# Reshaping a nanobody against dynein light chain roadblock

Our target is dynein light chain roadblock from Parabasalia.

Target sequence: MSEVDQTLKRIVGNKSVDGILVLDGKNKVTHAALKQFEQNKVAEKLSPLIEKARCMVRDLDPTNDLTFLRIRADNYEILVSPGDDYTLIVFQKVTPLEL

Starting nanobody, numbered sequentially along its chain: QVQLQESGGGLVQPGGSLRLSCAASGRTSNILLMSWFRQAPGKEREFVATALASGDIKFYADSVQGRFTVSRDNAKNTVYLQMNSLKPEDTAVYYCAIFVRESRRSFTPYWGQGTQVTVSS

This is the structural model for those sequences.
Amino acid sequence: MSEVDQTLKRIVGNKSVDGILVLDGKNKVTHAALKQFEQNKVAEKLSPLIEKARCMVRDLDPTNDLTFLRIRADNYEILVSPGDDYTLIVFQKVTPLEL
Amino acid sequence: QVQLQESGGGLVQPGGSLRLSCAASGRTSNILLMSWFRQAPGKEREFVATALASGDIKFYADSVQGRFTVSRDNAKNTVYLQMNSLKPEDTAVYYCAIFVRESRRSFTPYWGQGTQVTVSS
């Protein structure tokens, strides 16, 4: 119970959120509210990436775990909060970096 | 733990309205999503609507868009589902679901017992 909980509440309360996806322990979609992408395709492509990221964090330091994964594209960001039971995925609109 | 209390189901004629409520009590400080699902006889449970932590951001299944409105009162930790223009195909047991982060590795749903909504002439 921690700062992770407070961070997640701030993220899901952000006005820039325009989509969510929740996956169960078998990476099956249980919630989806996405306009931009087909939900099953996102789950199919993103699940292996999340697992590799979790493995990499543990390989670098076995006492650690992945708590967030952020993927920033030009005009959106995907925020992943992994868990053993369920995984929360949030889609946010962002302003492209102009510099 | 979180306890859920659902109310508002019943029998209604096509075109009618119902308002469902689900109040959460107990350890509610880490609720991220408050959602409604439904399950018709012989079908899989399907998503209906969700309200994110702020209550300002809401998502709906295509089948209910424009007819149903989800809202939440964060002070009361209560989610509502206003169902208008009800159709026979809306007949189902409606479940409240609350998703919380229990630990760094556990994002856990709590489910209500369900409330029956029946739409028939």
């Amino acid at each position: 119970m921690s700062e992770v909980d407070q961070t997640l509440k701030r993220i899901v309360g952000n006005k820039s959120v325009d989509g969510i996806l929740v996956l169960d322990g078998k990476n099956k979609v249980t919630h989806a509210a996405l306009k931009q992408f087909e939900q099953n395709k996102v789950a199919e492509k993103l699940s292996p990436l999340i697992e590799k990221a979790r493995c990499m964090v543990r390989d670098l330091d076995p006492t650690n775990d992945l708590t967030f994964l952020r993927i920033r594209a030009d005009n959106y960001e995907i925020l992943v909060s992994p868990g053993d039971d369920y995984t929360l995925i949030v889609f946010q609109k962002v302003t492209p970096l102009e510099l | 733990q979180v306890q859920l209390q659902e109310s508002g189901g019943g029998l209604v004629q096509p075109g009618g309205s119902l308002r469902l409520s689900c109040a959460a009590s107990g350890r509610t400080s880490n609720i991220l999503l408050m959602s409604w699902f439904r399950q018709a006889p012989g079908k899989e449970r399907e998503f209906v609507a969700t309200a994110l932590a702020s209550g300002d951001i809401k998502f709906y299944a295509d089948s209910v868009q424009g007819r149903f409105t989800v809202s939440r009162d964060n002070a009361k930790n209560t989610v509502y589902l206003q169902m208008n223009s009800l159709k026979p195909e809306d007949t189902a047991v409606y479940y409240c679901a609350i998703f919380v982060r229990e630990s760094r590795r556990s994002f856990t749903p709590y489910w209500g017992q369900g409330t029956q909504v029946t739409v028939s002439s």

The structures and binding effects we discuss are all model predictions, and experiments might tell a different story.

## 1. Positions 33, 52 and 107

We begin with a swap in each of the nanobody's binding loops: L to F at position 33 in CDR1, L to W at position 52 in CDR2, and F to K at position 107 in CDR3. The modelled interaction gets weaker. Neither design docks convincingly, so we have no contacts to explain why. The starting nanobody remains our reference, the design to beat.

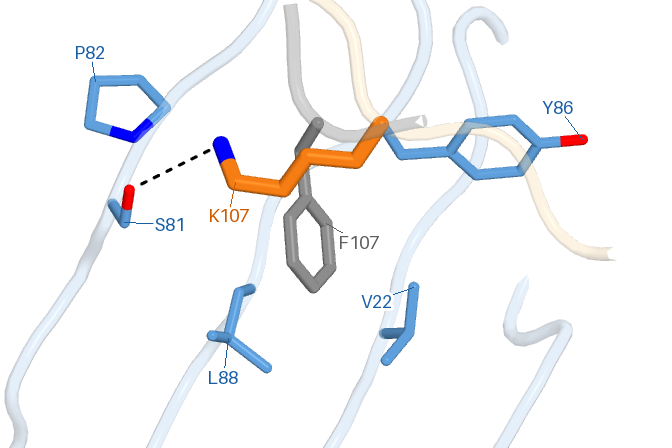
F to K at position 107, with the old side chain in gray, the new one in orange, and target residues including V22, Y86 and L88 in blue. These views use one predicted model apiece and draw its polar contacts as dashes; the text goes by what most predictions agree on, which may be fewer bonds.

## 2. Positions 27, 33 and 52

Now take R to V at position 27 and L to N at position 33, both in CDR1, with L to K at position 52. This set is predicted to be damaging. Trading leucines for polar side chains may remove useful hydrophobic surface, but without a trustworthy complex that is only a guess.

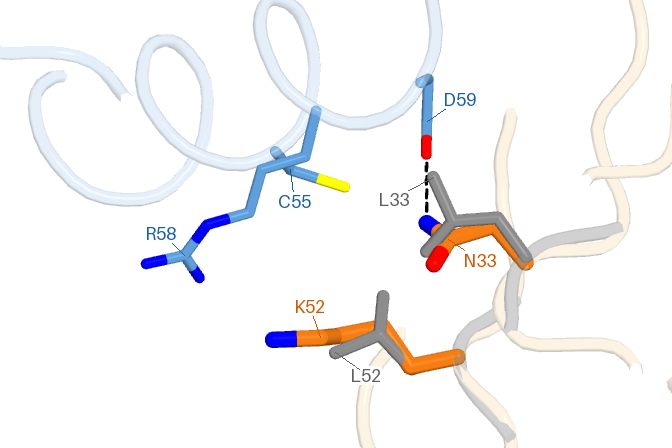
L to K at position 52 and L to N at position 33 near target C55, R58 and D59, with the old binder laid onto the new pose.

## 3. Positions 33, 104 and 106

This mutant combines L to I at position 33 with two CDR3 swaps, R to M at position 104 and S to K at position 106. Predicted binding is essentially unchanged. Chemically, we keep position 33 hydrophobic and move a positive charge along CDR3. The nanobody's placement is still uncertain, and we keep none of these swaps.

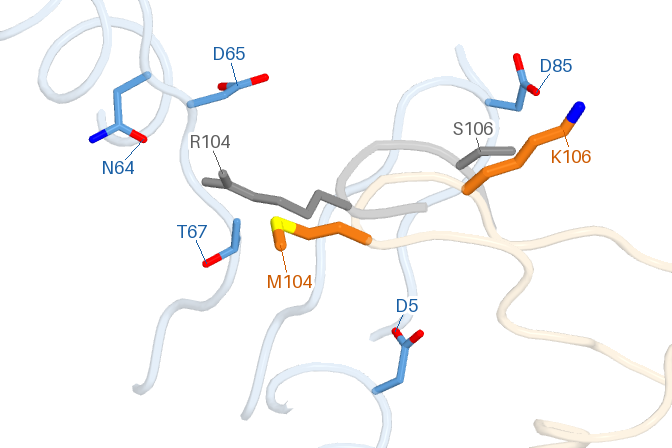
R to M at position 104 and S to K at position 106, with target residues including D5, D65 and D85.

## 4. Positions 52, 57 and 107

In CDR2 we have L to M at position 52 and I to D at position 57, joined in CDR3 by F to W at position 107. The combination is predicted to be tolerated, with no real gain. Since neither design has a dependable binding geometry, this says little about what a formed interface would accept. The reference stands.

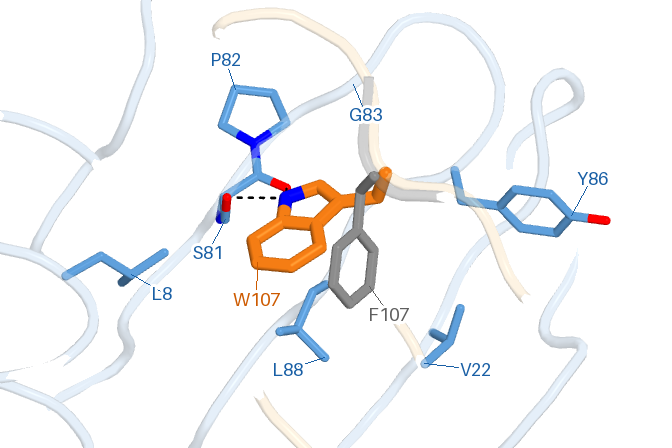
F to W at position 107, with target residues including L8, V22, Y86 and L88.

## 5. Positions 32, 52 and 109

Consider L to M at position 32 in CDR1, L to T at position 52, and P to S at position 109 in CDR3. Here the modelled interaction weakens. Threonine offers less hydrophobic surface than leucine, and losing proline can loosen a loop, but we have no reliable structure against which to check either idea.

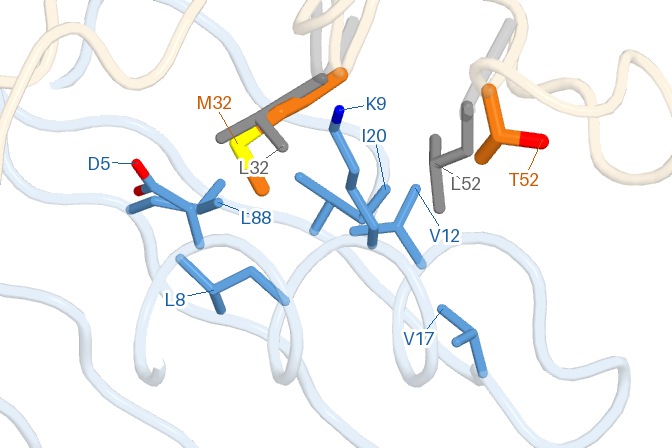
L to M at position 32 and L to T at position 52, with target residues including L8, V12, V17 and I20.

## 6. Positions 52, 54 and 102

Next come L to W at position 52 and S to Y at position 54 in CDR2, with E to V at position 102 in CDR3. The modelled interaction gets stronger, and this mutant becomes the reference.

We also have a credible complex to inspect. The nanobody's W52 lies against a hydrophobic patch made of target L8, L88 and V90, while its Y54 rests on target M1 and K9. Aromatic rings suit such surfaces, including the hydrocarbon stem of a lysine. The nanobody's V102 has no consistent partner. It is tempting to credit the rings, but the swaps arrive together, and W52 was also in the unsuccessful first mutant.

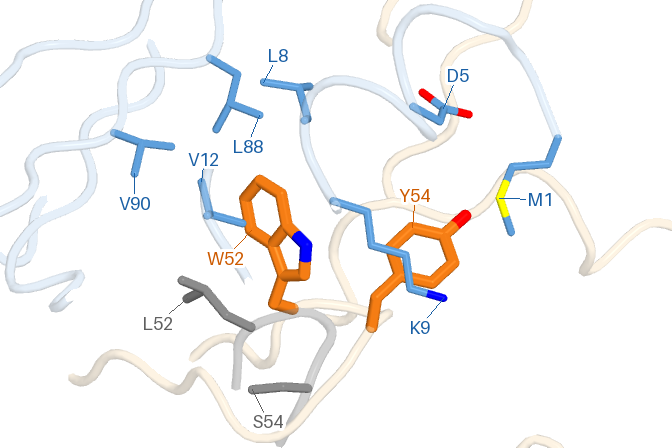
L to W at position 52 and S to Y at position 54, with target residues including M1, L8, K9, L88 and V90.

## 7. Positions 33, 99 and 101

On that background, we look at L to V at position 33 and, in CDR3, F to H at position 99 and R to V at position 101. These are predicted to be severely damaging, and the docking becomes uncertain again.

In the reference, the nanobody's L33 touches target I20, its F99 lies against target H31 and Y86, and its R101 meets target V4 and hydrogen bonds to target S81. Each replacement is smaller, and valine's side chain cannot form that bond, so several supports may go at once.

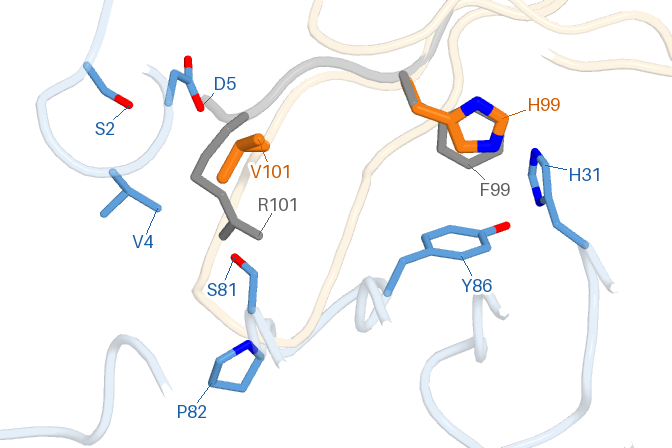
R to V at position 101 and F to H at position 99, laid onto the reference pose, with target residues including V4, H31, S81 and Y86.

## 8. Positions 52, 55 and 109

This time the swaps are W to L at position 52 and G to S at position 55 in CDR2, plus P to L at position 109. The modelled interaction gets much stronger, and we carry all three forward.

Where W52 met target L8, L88 and V90, the restored leucine meets V12 and V17. The nanobody's S55 reaches target G13, whereas its glycine had no lasting contact. Its L109 keeps proline's contact with target Y86 and adds H31.

Other nanobody residues adjust too. I57 gains target K15, D62 forms a salt bridge with target K35, and F99 exchanges target H31 for V22. Meanwhile Y54 leaves target M1, and R101 loses its bond to target S81. This suggests that the whole interface settles differently. Leucine at position 52 cannot be sufficient by itself, because the starting nanobody has it too.

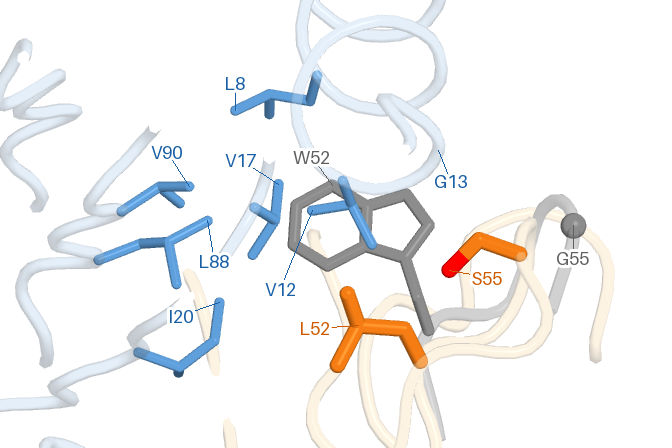
W to L at position 52 and G to S at position 55, with target residues including L8, V12, G13, V17 and L88.

## 9. Positions 57, 101 and 107

We turn to I to N at position 57, R to L at position 101, and F to Y at position 107. Together they weaken the modelled interaction, so the reference holds.

The nanobody's I57 sat against target K15 and V17; asparagine instead hydrogen bonds to the V17 backbone. Its L101 touches target D5 and L8, but loses arginine's contact with V4 and salt bridge to D5. Its Y107 keeps the ring's neighbours and hydrogen bonds to target S81. Elsewhere, nanobody N30 touches target M1 and bonds to K9, and nanobody L33 reaches target H31. Notice that new hydrogen bonds guarantee nothing: they may not repay the lost packing and charge pairing.

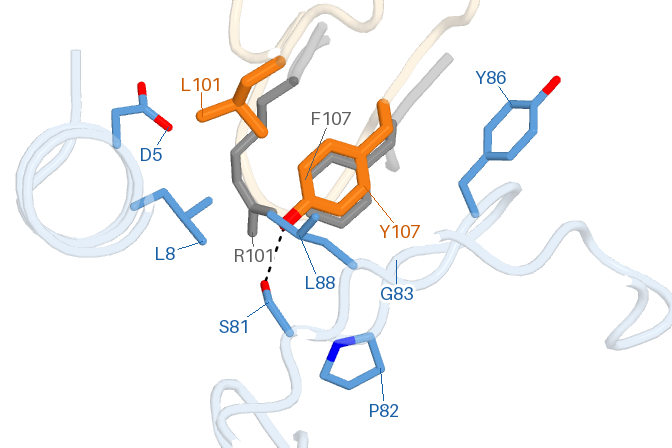
F to Y at position 107 and R to L at position 101, with target residues including D5, L8, S81 and Y86.

## 10. Positions 58 and 100

Here we have K to T at position 58 in CDR2 and V to K at position 100 in CDR3. The pair is predicted to be advantageous and joins the reference.

Neither position holds a steady contact with the target, before or after. The differences lie elsewhere in the nanobody: L33 gains target H31, L52 gains target I20, and R101 leaves target L8 while adding a hydrogen bond to target S2. An indirect effect on loop shape is plausible, though the contacts do not settle the cause.

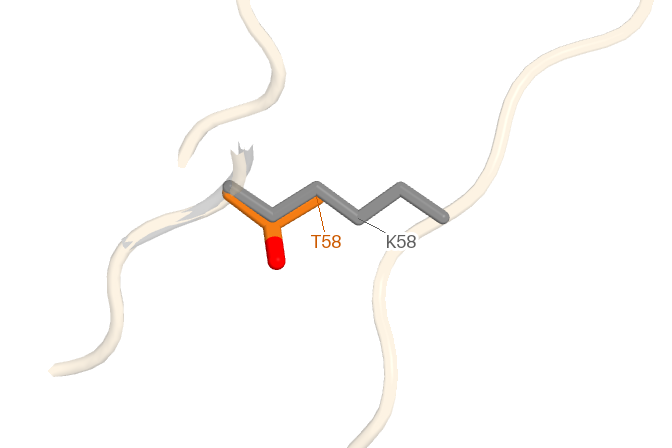
K to T at position 58, with no target residue close enough to be drawn.

## 11. Positions 32, 99 and 108

Our next mutant carries L to I at position 32, F to R at position 99, and T to S at position 108 in CDR3. The modelled interaction becomes far weaker, with no well-defined complex.

The reference's L32 sits on the target helix at L8 and V12, and its F99 lies against target V22, Y86 and L88. Its T108 only grazes target Y86. Putting a charge into the hydrophobic site around F99 is the obvious suspect, although isoleucine's different branching could also disturb the fit against the helix.

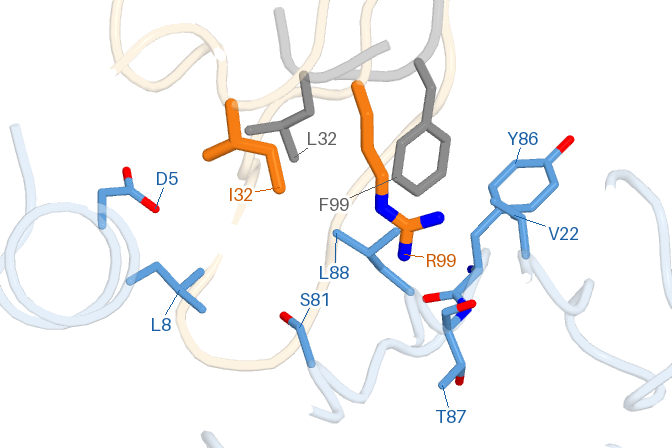
F to R at position 99 and L to I at position 32, with target residues including L8, V22, Y86 and L88.

## 12. Positions 54, 105 and 107

What about Y to F at position 54, R to K at position 105 in CDR3, and F to W at position 107? They are predicted to be highly damaging, and the nanobody can no longer be placed reliably.

In the reference, Y54 leans on target K9. The nanobody's R105 lies against target D65, forms a salt bridge with it, and shares a backbone hydrogen bond with target D84. Its F107 fits among target L8, S81, G83 and Y86. Each swap stays within a chemical family, so the missing hydroxyl, lysine's shorter reach or tryptophan's bulk may matter. We cannot say which.

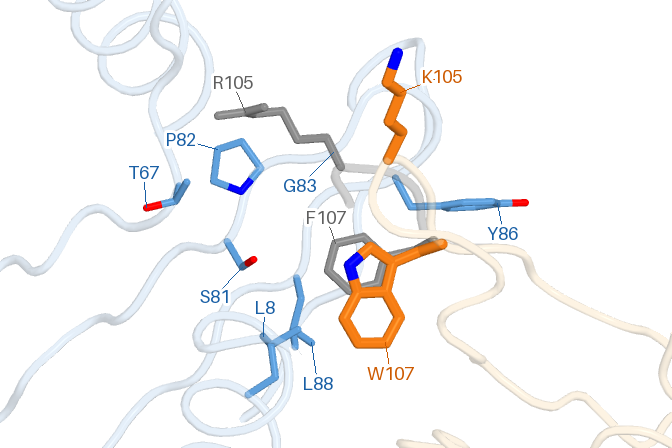
F to W at position 107 and R to K at position 105, laid onto the reference pose, with target residues including L8, T67, S81 and Y86.

## 13. Positions 33, 54 and 105

Now we combine L to Q at position 33, Y to Q at position 54, and R to P at position 105. The result is a much weaker modelled interaction and no convincing docked arrangement.

Glutamine brings a polar group where the nanobody's L33 met target I20 and H31, and it also replaces the ring beside target K9. Proline cannot pair with the charge of target D65, and its constrained backbone could disrupt the bond to target D84. Any of these might contribute.

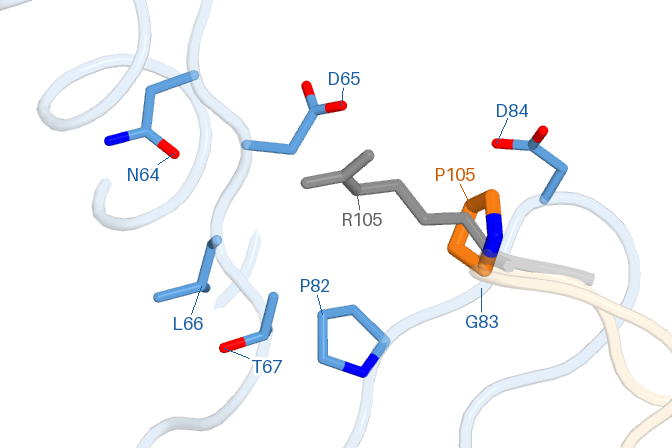
R to P at position 105, with target residues including D65, G83 and D84.

## 14. Positions 54 and 99

Y to Q at position 54 appears again, now with F to V at position 99. This pair is predicted to do heavy damage, leaving the binding geometry unresolved.

Both rings disappear, one from target K9 and the other from target V22, Y86 and L88. Valine is still hydrophobic but may be too short to fill that site. The glutamine never appears alone, so we cannot divide the blame.

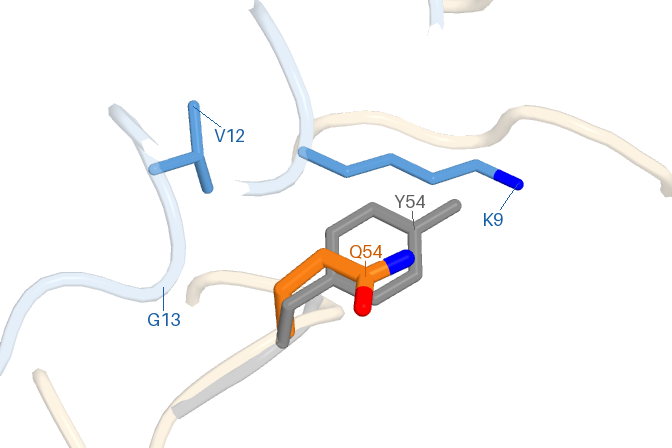
Y to Q at position 54, laid onto the reference pose, with target K9, V12 and G13.

## 15. Positions 55, 99 and 101

Take S to I at position 55, F to Y at position 99, and R to Y at position 101. The modelled interaction weakens sharply, and no dependable complex emerges.

Isoleucine may crowd target G13, where serine fitted. Tyrosine at position 99 adds a hydroxyl to a largely hydrophobic site. At position 101 we lose the arginine that touched target V4, hydrogen bonded to S2 and formed a salt bridge with D5. These are all candidate causes.

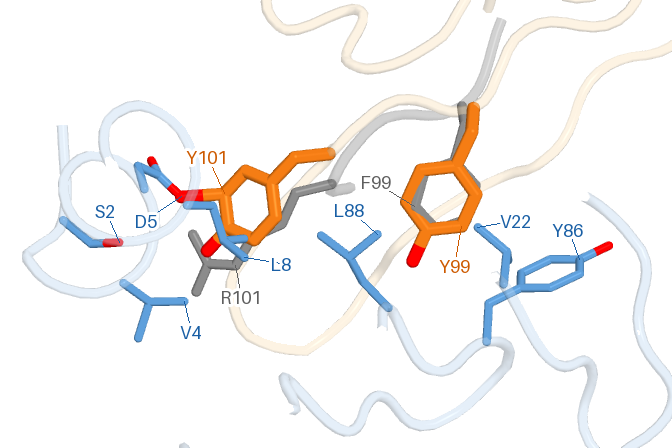
R to Y at position 101 and F to Y at position 99, with target residues including S2, D5, V22 and Y86.

## 16. Positions 29 and 34

Both swaps here lie in CDR1: S to D at position 29 and M to L at position 34. They are predicted to be tolerated but bring no clear benefit, so the reference stays. Neither position engages the target steadily in either design, which probably explains the indifference. The nanobody's R101 loses its packing against target D5, at no evident cost.

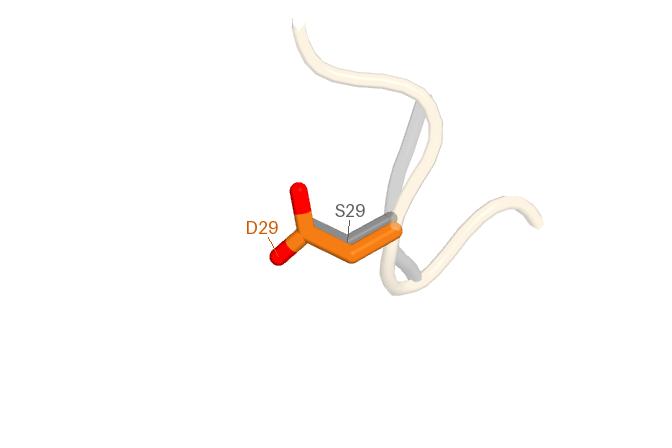
S to D at position 29, with no target residue near enough to be shown.

## What this target wants

The best design overall is mutant 10: QVQLQESGGGLVQPGGSLRLSCAASGRTSNILLMSWFRQAPGKEREFVATALAYSDITFYADSVQGRFTVSRDNAKNTVYLQMNSLKPEDTAVYYCAIFKRVSRRSFTLYWGQGTQVTVSS

Its modelled interaction is far stronger than the starting nanobody's, and its interface is predicted with confidence. It carries S to Y at position 54, G to S at position 55, K to T at position 58, V to K at position 100, E to V at position 102, and P to L at position 109.

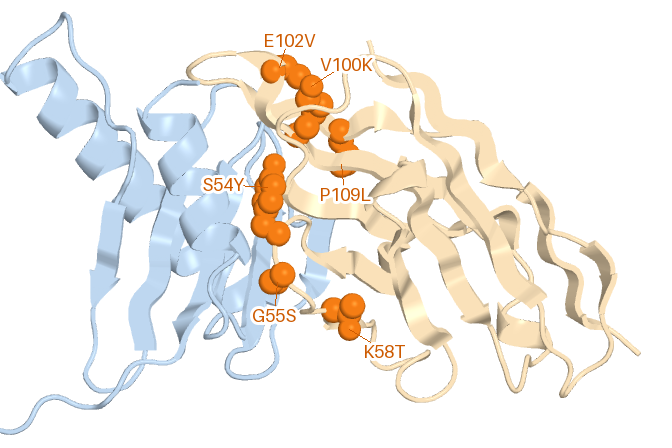
The final complex, with the target in pale blue, the nanobody in pale orange, and side chains that differ from the start as orange spheres.

Bearing in mind that no swap is tested alone, the predictions favor a closely fitted hydrophobic centre. On the nanobody, that means leucines at positions 32, 33 and 52 to cover target L8, V12, V17 and I20. It also means phenylalanines at positions 99 and 107 and leucine at position 109, gathered around target Y86. The nanobody's I57 and F59 extend this surface around target V17, and its framework F37 and F47 meet the target strand around H31.

Around that centre, the predictions favor tyrosine at position 54 against target K9, a small serine at position 55 beside target G13, and arginines at positions 101 and 105 facing target D5 and D65. The nanobody's S35 hydrogen bonds to target H31 and its E44 pairs with target K28, though neither is ever varied. Its T58 and K100 appear to help indirectly, as a pair.

The predictions disfavor combinations that put polar or charged groups into the hydrophobic centre, alter the rings at positions 54, 99 or 107, or replace either arginine, even when the swaps look conservative. The room for variation seems to lie away from the contact surface, at positions such as 29 and 34.